# Tuning a nanobody against a GntR-family regulator

The target is a bacterial GntR-family transcriptional regulator found in a cluster with beta-lactamase.

Target sequence, possibly a single domain: MRPAYMRIRDQIKNEIDQEIWKIGERLPSERDLSETFQVSRMTLRQAISLLVEDGVLERRVGSGTFVASTRVQEK

Starting nanobody, numbered sequentially along the chain: QVQLVESGGGLVQAGGSLRLSCAASGRTFGLAAMGWYRQAPGKQRELVAAIIKLVGPKYGDFVKGRFTISRGNAKNTVYLQMNSLSVEDTAVYYCAAKDRGETFTPDVGVGDMDYWGQGTQVTVSS

Computed backbone of the complex, before any changes:
């Protein structure tokens, strides 16, 4: 029904909203995530980019992708 | 170090239900999975159910829809709802947790789990 990148975005966001992932926690690498979700690196990157754009995640160059410490989001 | 405390085991008649609880404490930041494993006398420990970050729940084949793993409202708590129990379900049930490794994987075999509780006995009478 929904595109894979939307499904992945929603799965990650829901787990963050439920505090399964803590503020400041580092996400697995994009390679590990793409293998976990069984999707292409491009599809996974699309999902991650949407979450970064929304301020749910933040990229730190050379360090990875993290749960954002300051969130201005609607539920 | 992570400590796991199981509760909810006991004696139940065949066809009955039990709910197991497991609470994790200590350095629980970043746990990749939590789950339930069981071991009957003379048998190898086996996966019953695990809940894995990003993936969700995974069940052993023998479960056949009878058991449900869920997260509690309290942090680092998981439950196992066991319905339609039979004498073949008699075993010690162990809570286990998987630490986050350098490479994330969704594997939750017995050898993939890093922390174990002391176990709780479930006995199903006919």
């Amino acid at each position: 029904m929904r595109p894979a990148y939307m499904r992945i975005r929603d799965q990650i966001k829901n787990e963050i909203d439920q505090e399964i992932w803590k503020i400041g926690e580092r996400l697995p690498s994009e390679r590990d995530l793409s293998e976990t979700f069984q999707v292409s690196r491009m599809t996974l990157r699309q999902a991650i980019s949407l979450l970064v754009e929304d301020g749910v995640l933040e990229r730190r160059v050379g360090s990875g992708t993290f749960v954002a410490s300051t969130r201005v989001q609607e539920k | 170090q992570v400590q796991l405390v199981e509760s909810g085991g006991g004696l139940v008649q065949a066809g009955g239900s039990l709910r197991l609880s497991c609470a994790a404490s200590g350095r629980t930041f970043g746990l990749a999975a939590m789950g339930w494993y069981r071991q009957a006398p003379g048998k190898q420990r086996e996966l019953v159910a695990a809940i894995i970050k990003l993936v969700g729940p995974k069940y052993g084949d023998f479960v056949k829809g009878r058991f449900t793993i869920s997260r509690g409202n309290a942090k680092n708590t998981v439950y196992l709802q066991m319905n339609s129990l039979s004498v073949e379900d008699t075993a010690v049930y162990y809570c286990a947790a998987k630490d986050r490794g350098e490479t994330f994987t969704p594997d939750v075999g017995v050898g993939d789990m890093d922390y174990w509780g002391q176990g709780t006995q479930v006995t199903v009478s006919s």

None of these binders was made or tested; all structures and binding effects are computed predictions.

## 1. T103→R

The binder's T103, in CDR3, only grazes the target's D32. If we make T103→R, do we lose affinity?

No, we are predicted to gain it, and this design becomes the baseline. R103 rests against D32 and forms salt bridges with both D32 and E35 on a target helix. A long, positive side chain plausibly suits this acidic patch, although the target's similarly charged R31 is close by and may offset part of the benefit.

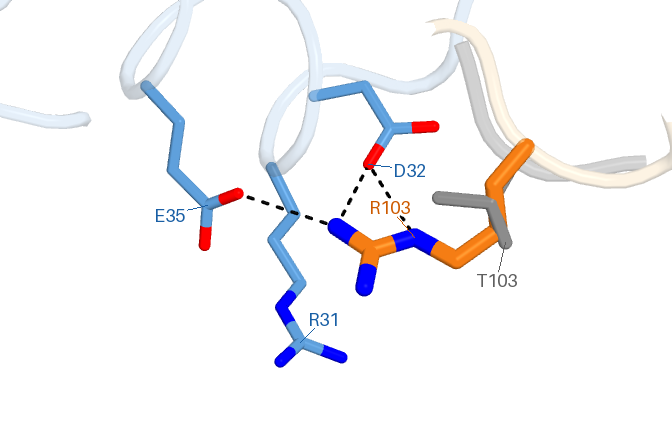
T103→R beside target residues R31, D32 and E35, with the old side chain in gray, the new one in orange and the target's residues in blue. Throughout, dashed lines are the polar contacts of just the one model drawn; some don't hold up in repeat predictions, and the text doesn't count them.

## 2. V55→Y

In CDR2, V55 lightly brushes the target's Q11, E15 and T36. Should we worry that V55→Y might wreck binding?

Yes, binding is predicted to worsen sharply, so the baseline stays. Y55 lies against target T36, but the binder's F104 loses both its own contact with T36 and its backbone hydrogen bond to target D32. In this baseline, the larger ring seems to fit at the expense of CDR3.

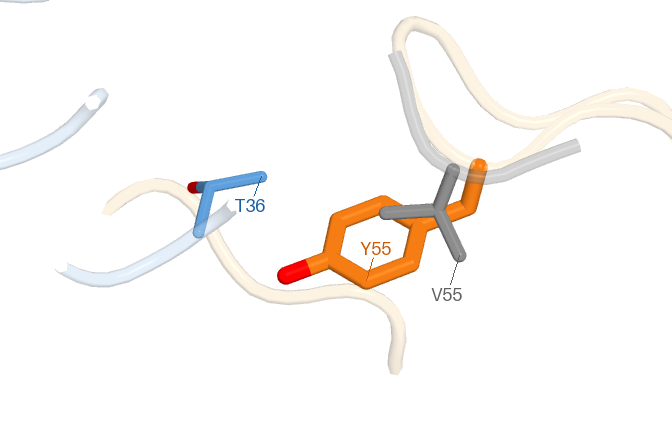
V55→Y beside target residue T36.

## 3. R103→E

The binder's R103 pairs with the target's D32 and E35. If we introduce R103→E, does binding go down?

Yes, predicted binding drops, and we keep arginine. Glutamate loses both salt bridges and hardly reaches D32, while the binder's R100 slips off target P28. A negative side chain is probably unwelcome beside two acidic residues.

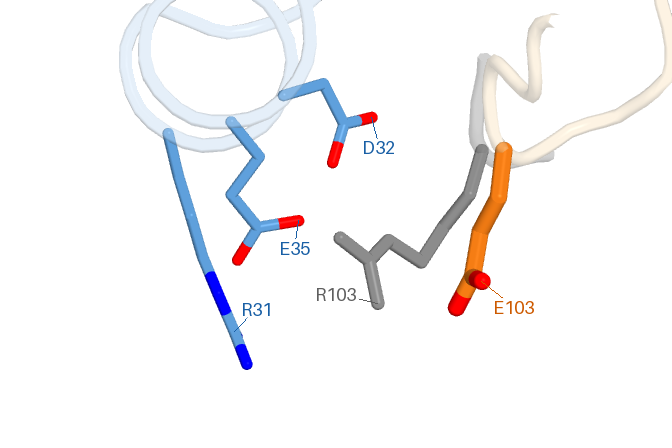
R103→E with target residues R31, D32 and E35.

## 4. F29→I + G30→H

In CDR1, F29 rests on the target's K22 and E25, and G30 just reaches E25. Does F29→I + G30→H cost us affinity?

Yes, computed affinity falls, and neither change is kept. I29 holds on to K22 but not E25, and H30 finds no stable partner. The cost could come from reduced packing or from losing glycine's backbone freedom; this pair cannot separate the two.

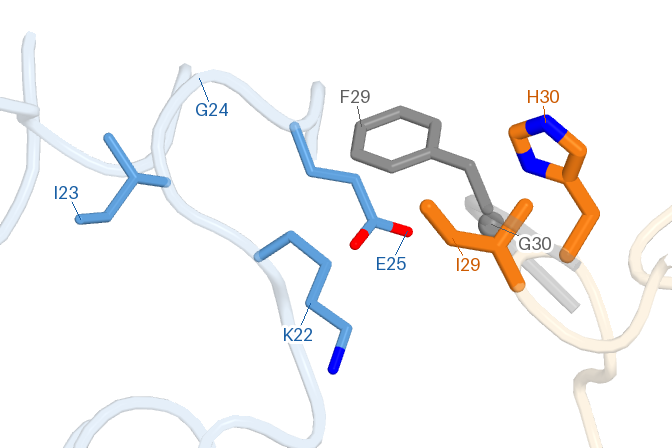
F29→I + G30→H near target residues K22, I23, G24 and E25.

## 5. F29→S + R103→S

The binder's F29 leans on target K22 and E25, while its R103 bridges to target D32 and E35. Is there reason to fear that F29→S + R103→S will hurt binding?

Yes, binding is expected to weaken, so the baseline stands. S29 only skims K22, and S103 only skims D32. Serine is probably too short to replace the ring's packing or the salt bridges, but neither change can take the blame alone.

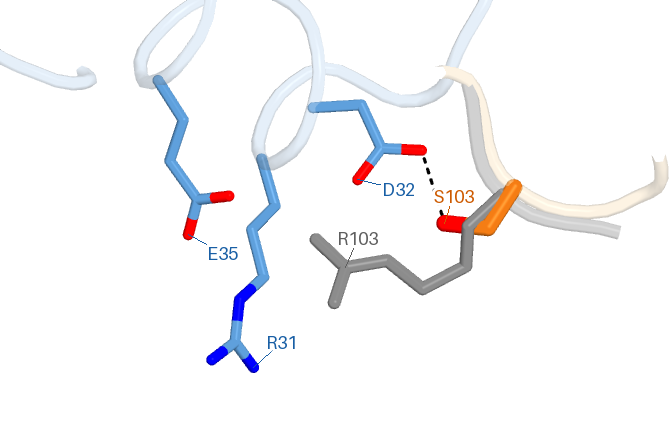
R103→S with target residues R31, D32 and E35.

## 6. F29→S + R100→M

The binder's F29 contacts target K22 and E25. In CDR3, R100 hydrogen-bonds to the backbone of target R26 and L27 and lies against P28. If we introduce F29→S + R100→M, does binding go down?

No, predicted binding goes up, and both changes join R103 in the baseline. S29 has no lasting contact, but M100 settles against target W21, and the binder's L54 gains contact with target P28. Methionine's flexible, nonpolar chain suits a tryptophan ring, which may outweigh the lost hydrogen bonds. It was not tried alone, so the credit belongs to the pair.

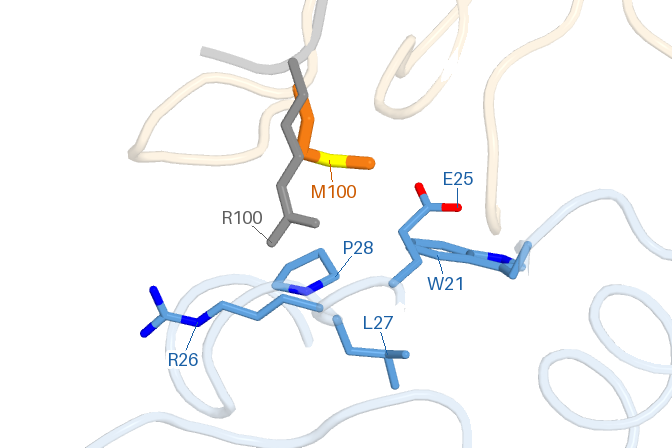
R100→M among target residues W21, E25, R26, L27 and P28.

## 7. K53→N

K53, in CDR2, lies along the target's I20 and W21 and forms a salt bridge with its E25. If we make K53→N, do we lose affinity?

Yes, predicted affinity falls steeply, and lysine stays. No reliable bound arrangement emerges, so there are no new contacts to inspect. Asparagine is short and neutral, and probably supplies neither lysine's stretch of hydrocarbon nor a substitute for its charged tip.

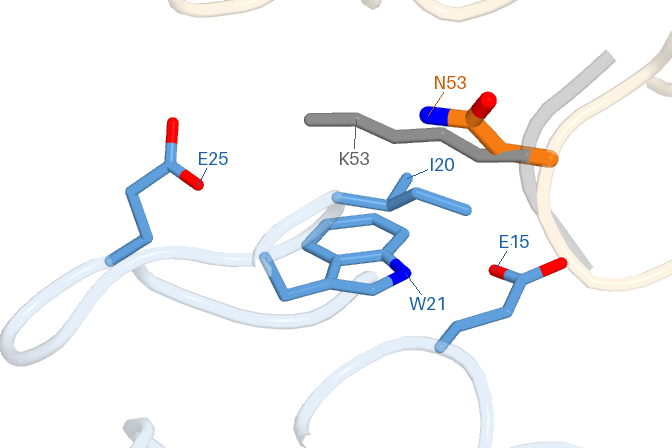
K53→N with target residues E15, I20, W21 and E25.

## 8. L54→F

The side chain of L54, in CDR2, sits against the target's W21, P28 and F37, while its backbone hydrogen-bonds to target Q11 and E15. Should we worry about L54→F?

Yes, binding is predicted to be much worse, and we keep leucine. The nanobody can no longer be placed on the target with confidence. Phenylalanine is also hydrophobic, so the likely problem is shape: a broad, rigid ring may not fit without shifting the hydrogen-bonded backbone.

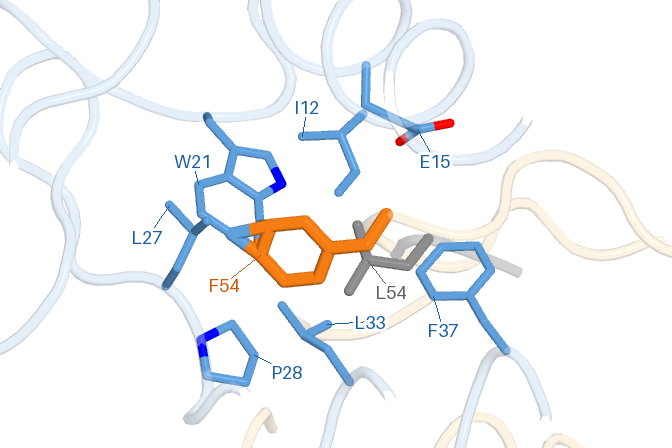
L54→F among target residues including E15, W21, P28 and F37.

## 9. K53→I

The binder's K53 combines packing against target I20 and W21 with a charge pair to target E25. If we introduce K53→I, does binding go down?

Yes, modelled binding drops a long way, and the baseline is unchanged. How this variant would sit on the target is uncertain. Isoleucine offers nonpolar surface, yet it falls short just as asparagine does, suggesting that this site needs lysine's reach, its charge or both.

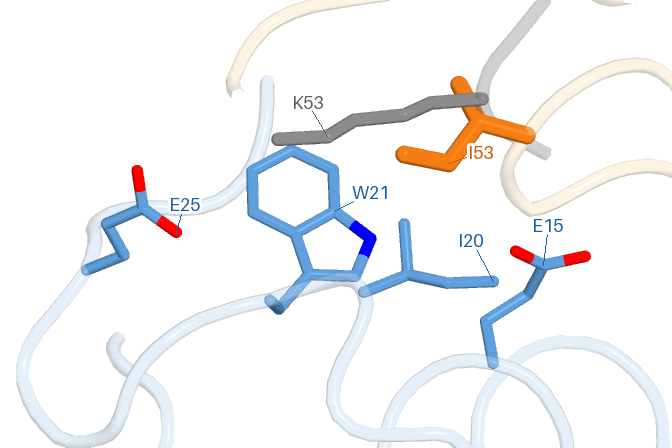
K53→I with target residues E15, I20, W21 and E25.

## 10. L54→W + V55→Q

The binder's L54 nestles among target W21, P28 and F37, while its neighbor V55 grazes target Q11, E15 and T36. Do we give up affinity with L54→W + V55→Q?

Yes, the predicted loss is large, and both changes are dropped. The complex has no trustworthy geometry. Tryptophan's bulk is a reasonable suspect given the result with phenylalanine, although glutamine may contribute too.

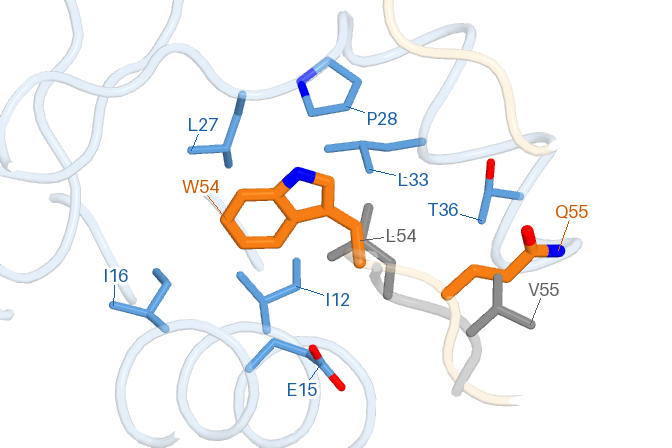
L54→W + V55→Q near target residues including E15, P28, L33 and T36.

## 11. R103→N

The binder's R103 makes salt bridges to target D32 and E35, close to the target's positive R31. Might R103→N wreck binding?

No, it seems to leave predicted binding about where it was, and the baseline retains arginine. N103 makes only glancing contact with R31 and D32, so the salt bridges appear dispensable in this baseline. Perhaps relief from R31's repulsion balances the lost attraction.

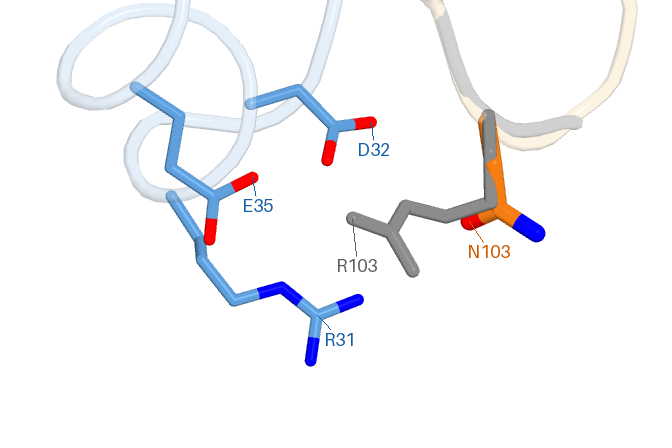
R103→N with target residues R31, D32 and E35.

## 12. L54→Y

The binder's L54 meets target W21, P28 and F37 with its side chain, and target Q11 and E15 with its backbone. If we introduce L54→Y, does binding go down?

Yes, it is predicted to drop severely, so leucine remains. No convincing binding position is found. Tyrosine probably shares phenylalanine's trouble with shape, and it also brings a hydroxyl into largely nonpolar surroundings.

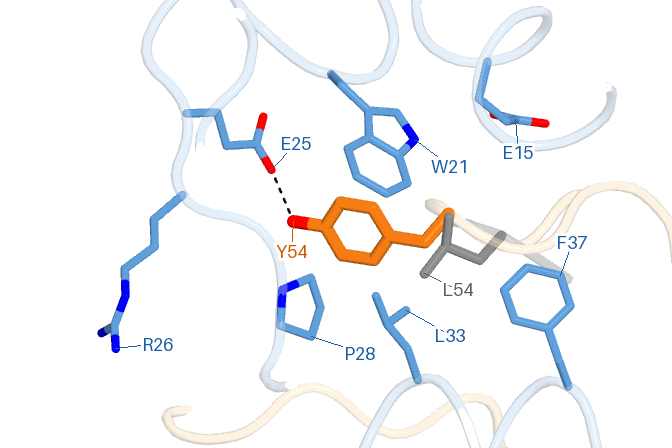
L54→Y among target residues including E15, W21, P28 and F37.

## 13. G30→N + R103→N

The binder's G30 scarcely touches target E25, and its R103 pairs with target D32 and E35. If we make G30→N + R103→N, do we lose affinity?

Yes, computed affinity falls, and we keep the baseline. N30 lies against E25 and makes a backbone hydrogen bond to it, while N103 just brushes D32. Since R103→N alone is roughly neutral, the cost points to G30→N or to the combination. The added contacts do not explain it; CDR1 may depend on glycine's flexibility.

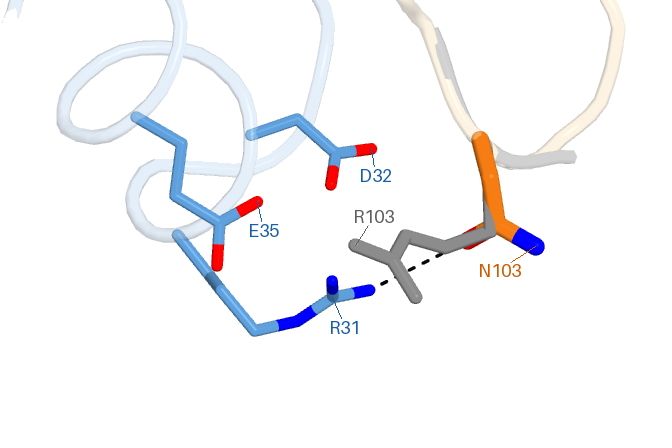
R103→N beside target residues R31, D32 and E35.

## 14. G30→S + L54→H

The binder's G30 sits at the edge of target E25, and its L54 occupies the patch formed by target W21, P28 and F37. Should G30→S + L54→H worry us?

Yes, binding is expected to worsen greatly, and neither change is carried forward. The modelled complex is too uncertain to read contacts from. A polar histidine ring would plausibly fit poorly where other rings already fare badly, but serine's share is unknown.

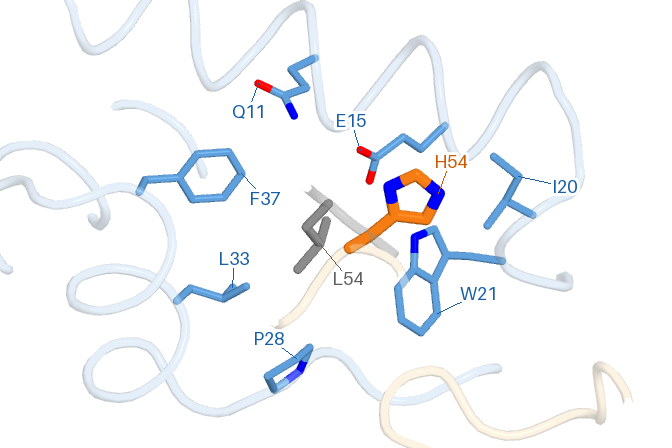
L54→H among target residues including Q11, E15, W21, P28 and F37.

## 15. G30→K

The binder's G30 has only a faint contact with the target's acidic E25. If we introduce G30→K, does binding go down?

Yes, predicted binding drops, and glycine stays. K30 forms no persistent contact with the target, so a nearby opposite charge is no guarantee of a salt bridge. Every design that replaces this glycine has fared worse, which fits the idea that the loop prefers a small, flexible residue here.

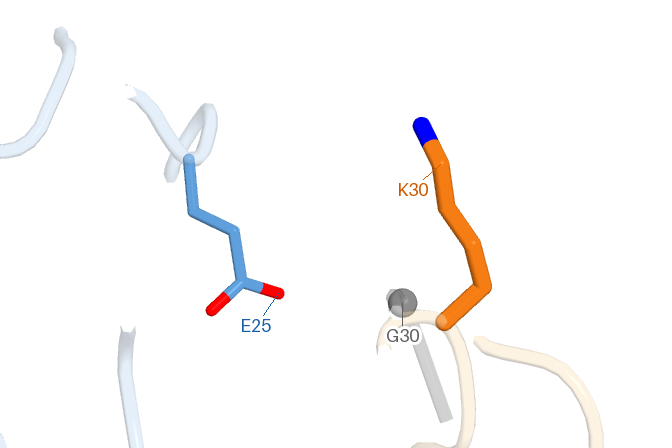
G30→K beside target residue E25.

## 16. V55→Y

The binder's V55 still only brushes target Q11, E15 and T36, but the baseline now carries S29 and M100. If we make V55→Y here, do we lose affinity?

No, we are predicted to gain it, and the change is kept. Y55 both rests on target T36 and hydrogen-bonds to it. Elsewhere on the binder, L54 trades target P28 for T36, F104 gains packing against target D32 while keeping its backbone hydrogen bond, and framework N76 hydrogen-bonds to target K22.

The same change is strongly unfavorable in step 2. The only sequence difference is F29→S + R100→M, which presumably lets the loops settle in a way that accommodates tyrosine.

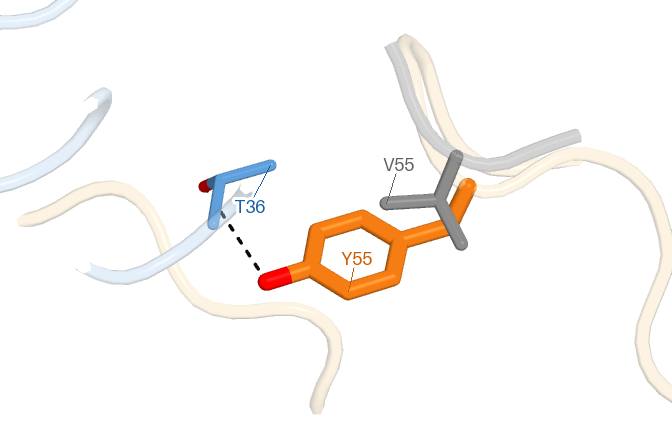
V55→Y with target residue T36.

## What this target wants from a binder

The best design carries F29→S + V55→Y + R100→M + T103→R. It is predicted to bind far better than the starting nanobody, with moderate confidence in the modelled interface.

Its sequence: QVQLVESGGGLVQAGGSLRLSCAASGRTSGLAAMGWYRQAPGKQRELVAAIIKLYGPKYGDFVKGRFTISRGNAKNTVYLQMNSLSVEDTAVYYCAAKDMGERFTPDVGVGDMDYWGQGTQVTVSS

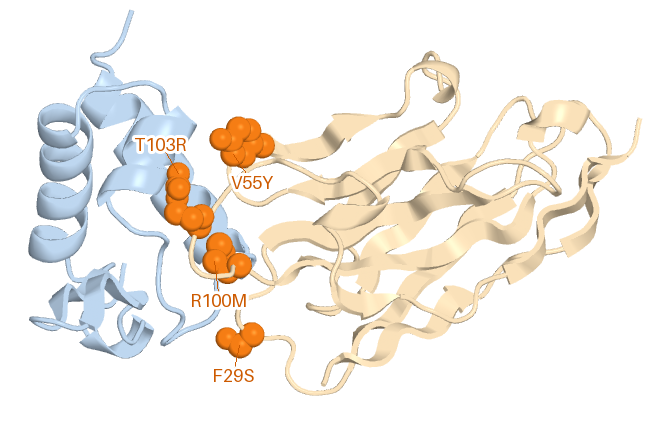
The whole final complex, with the target in pale blue, the binder in pale orange and the side chains that differ from the start as orange spheres.

The predictions favor a firm anchor in CDR2. Binder position 53 prefers lysine, long enough to lie across target I20 and W21 and charged to pair with target E25. Position 54 prefers leucine, an aliphatic side chain against target W21 and F37, with its backbone bonded to target Q11 and E15.

Around that anchor, they favor nonpolar M100 against target W21, together with a small S29, and only in that setting Y55 against target T36. The binder's F104 covers target P28 and D32. Position 103 does well with arginine facing target D32 and E35, although neutral asparagine does about as well where it is tried alone. Framework R71, K75 and N76 also touch target I20, E19 and K22, respectively, but no step tests their importance.

The predictions argue against rings at position 54, shorter neutral residues at 53, a negative charge at 103 and replacing the glycine at 30.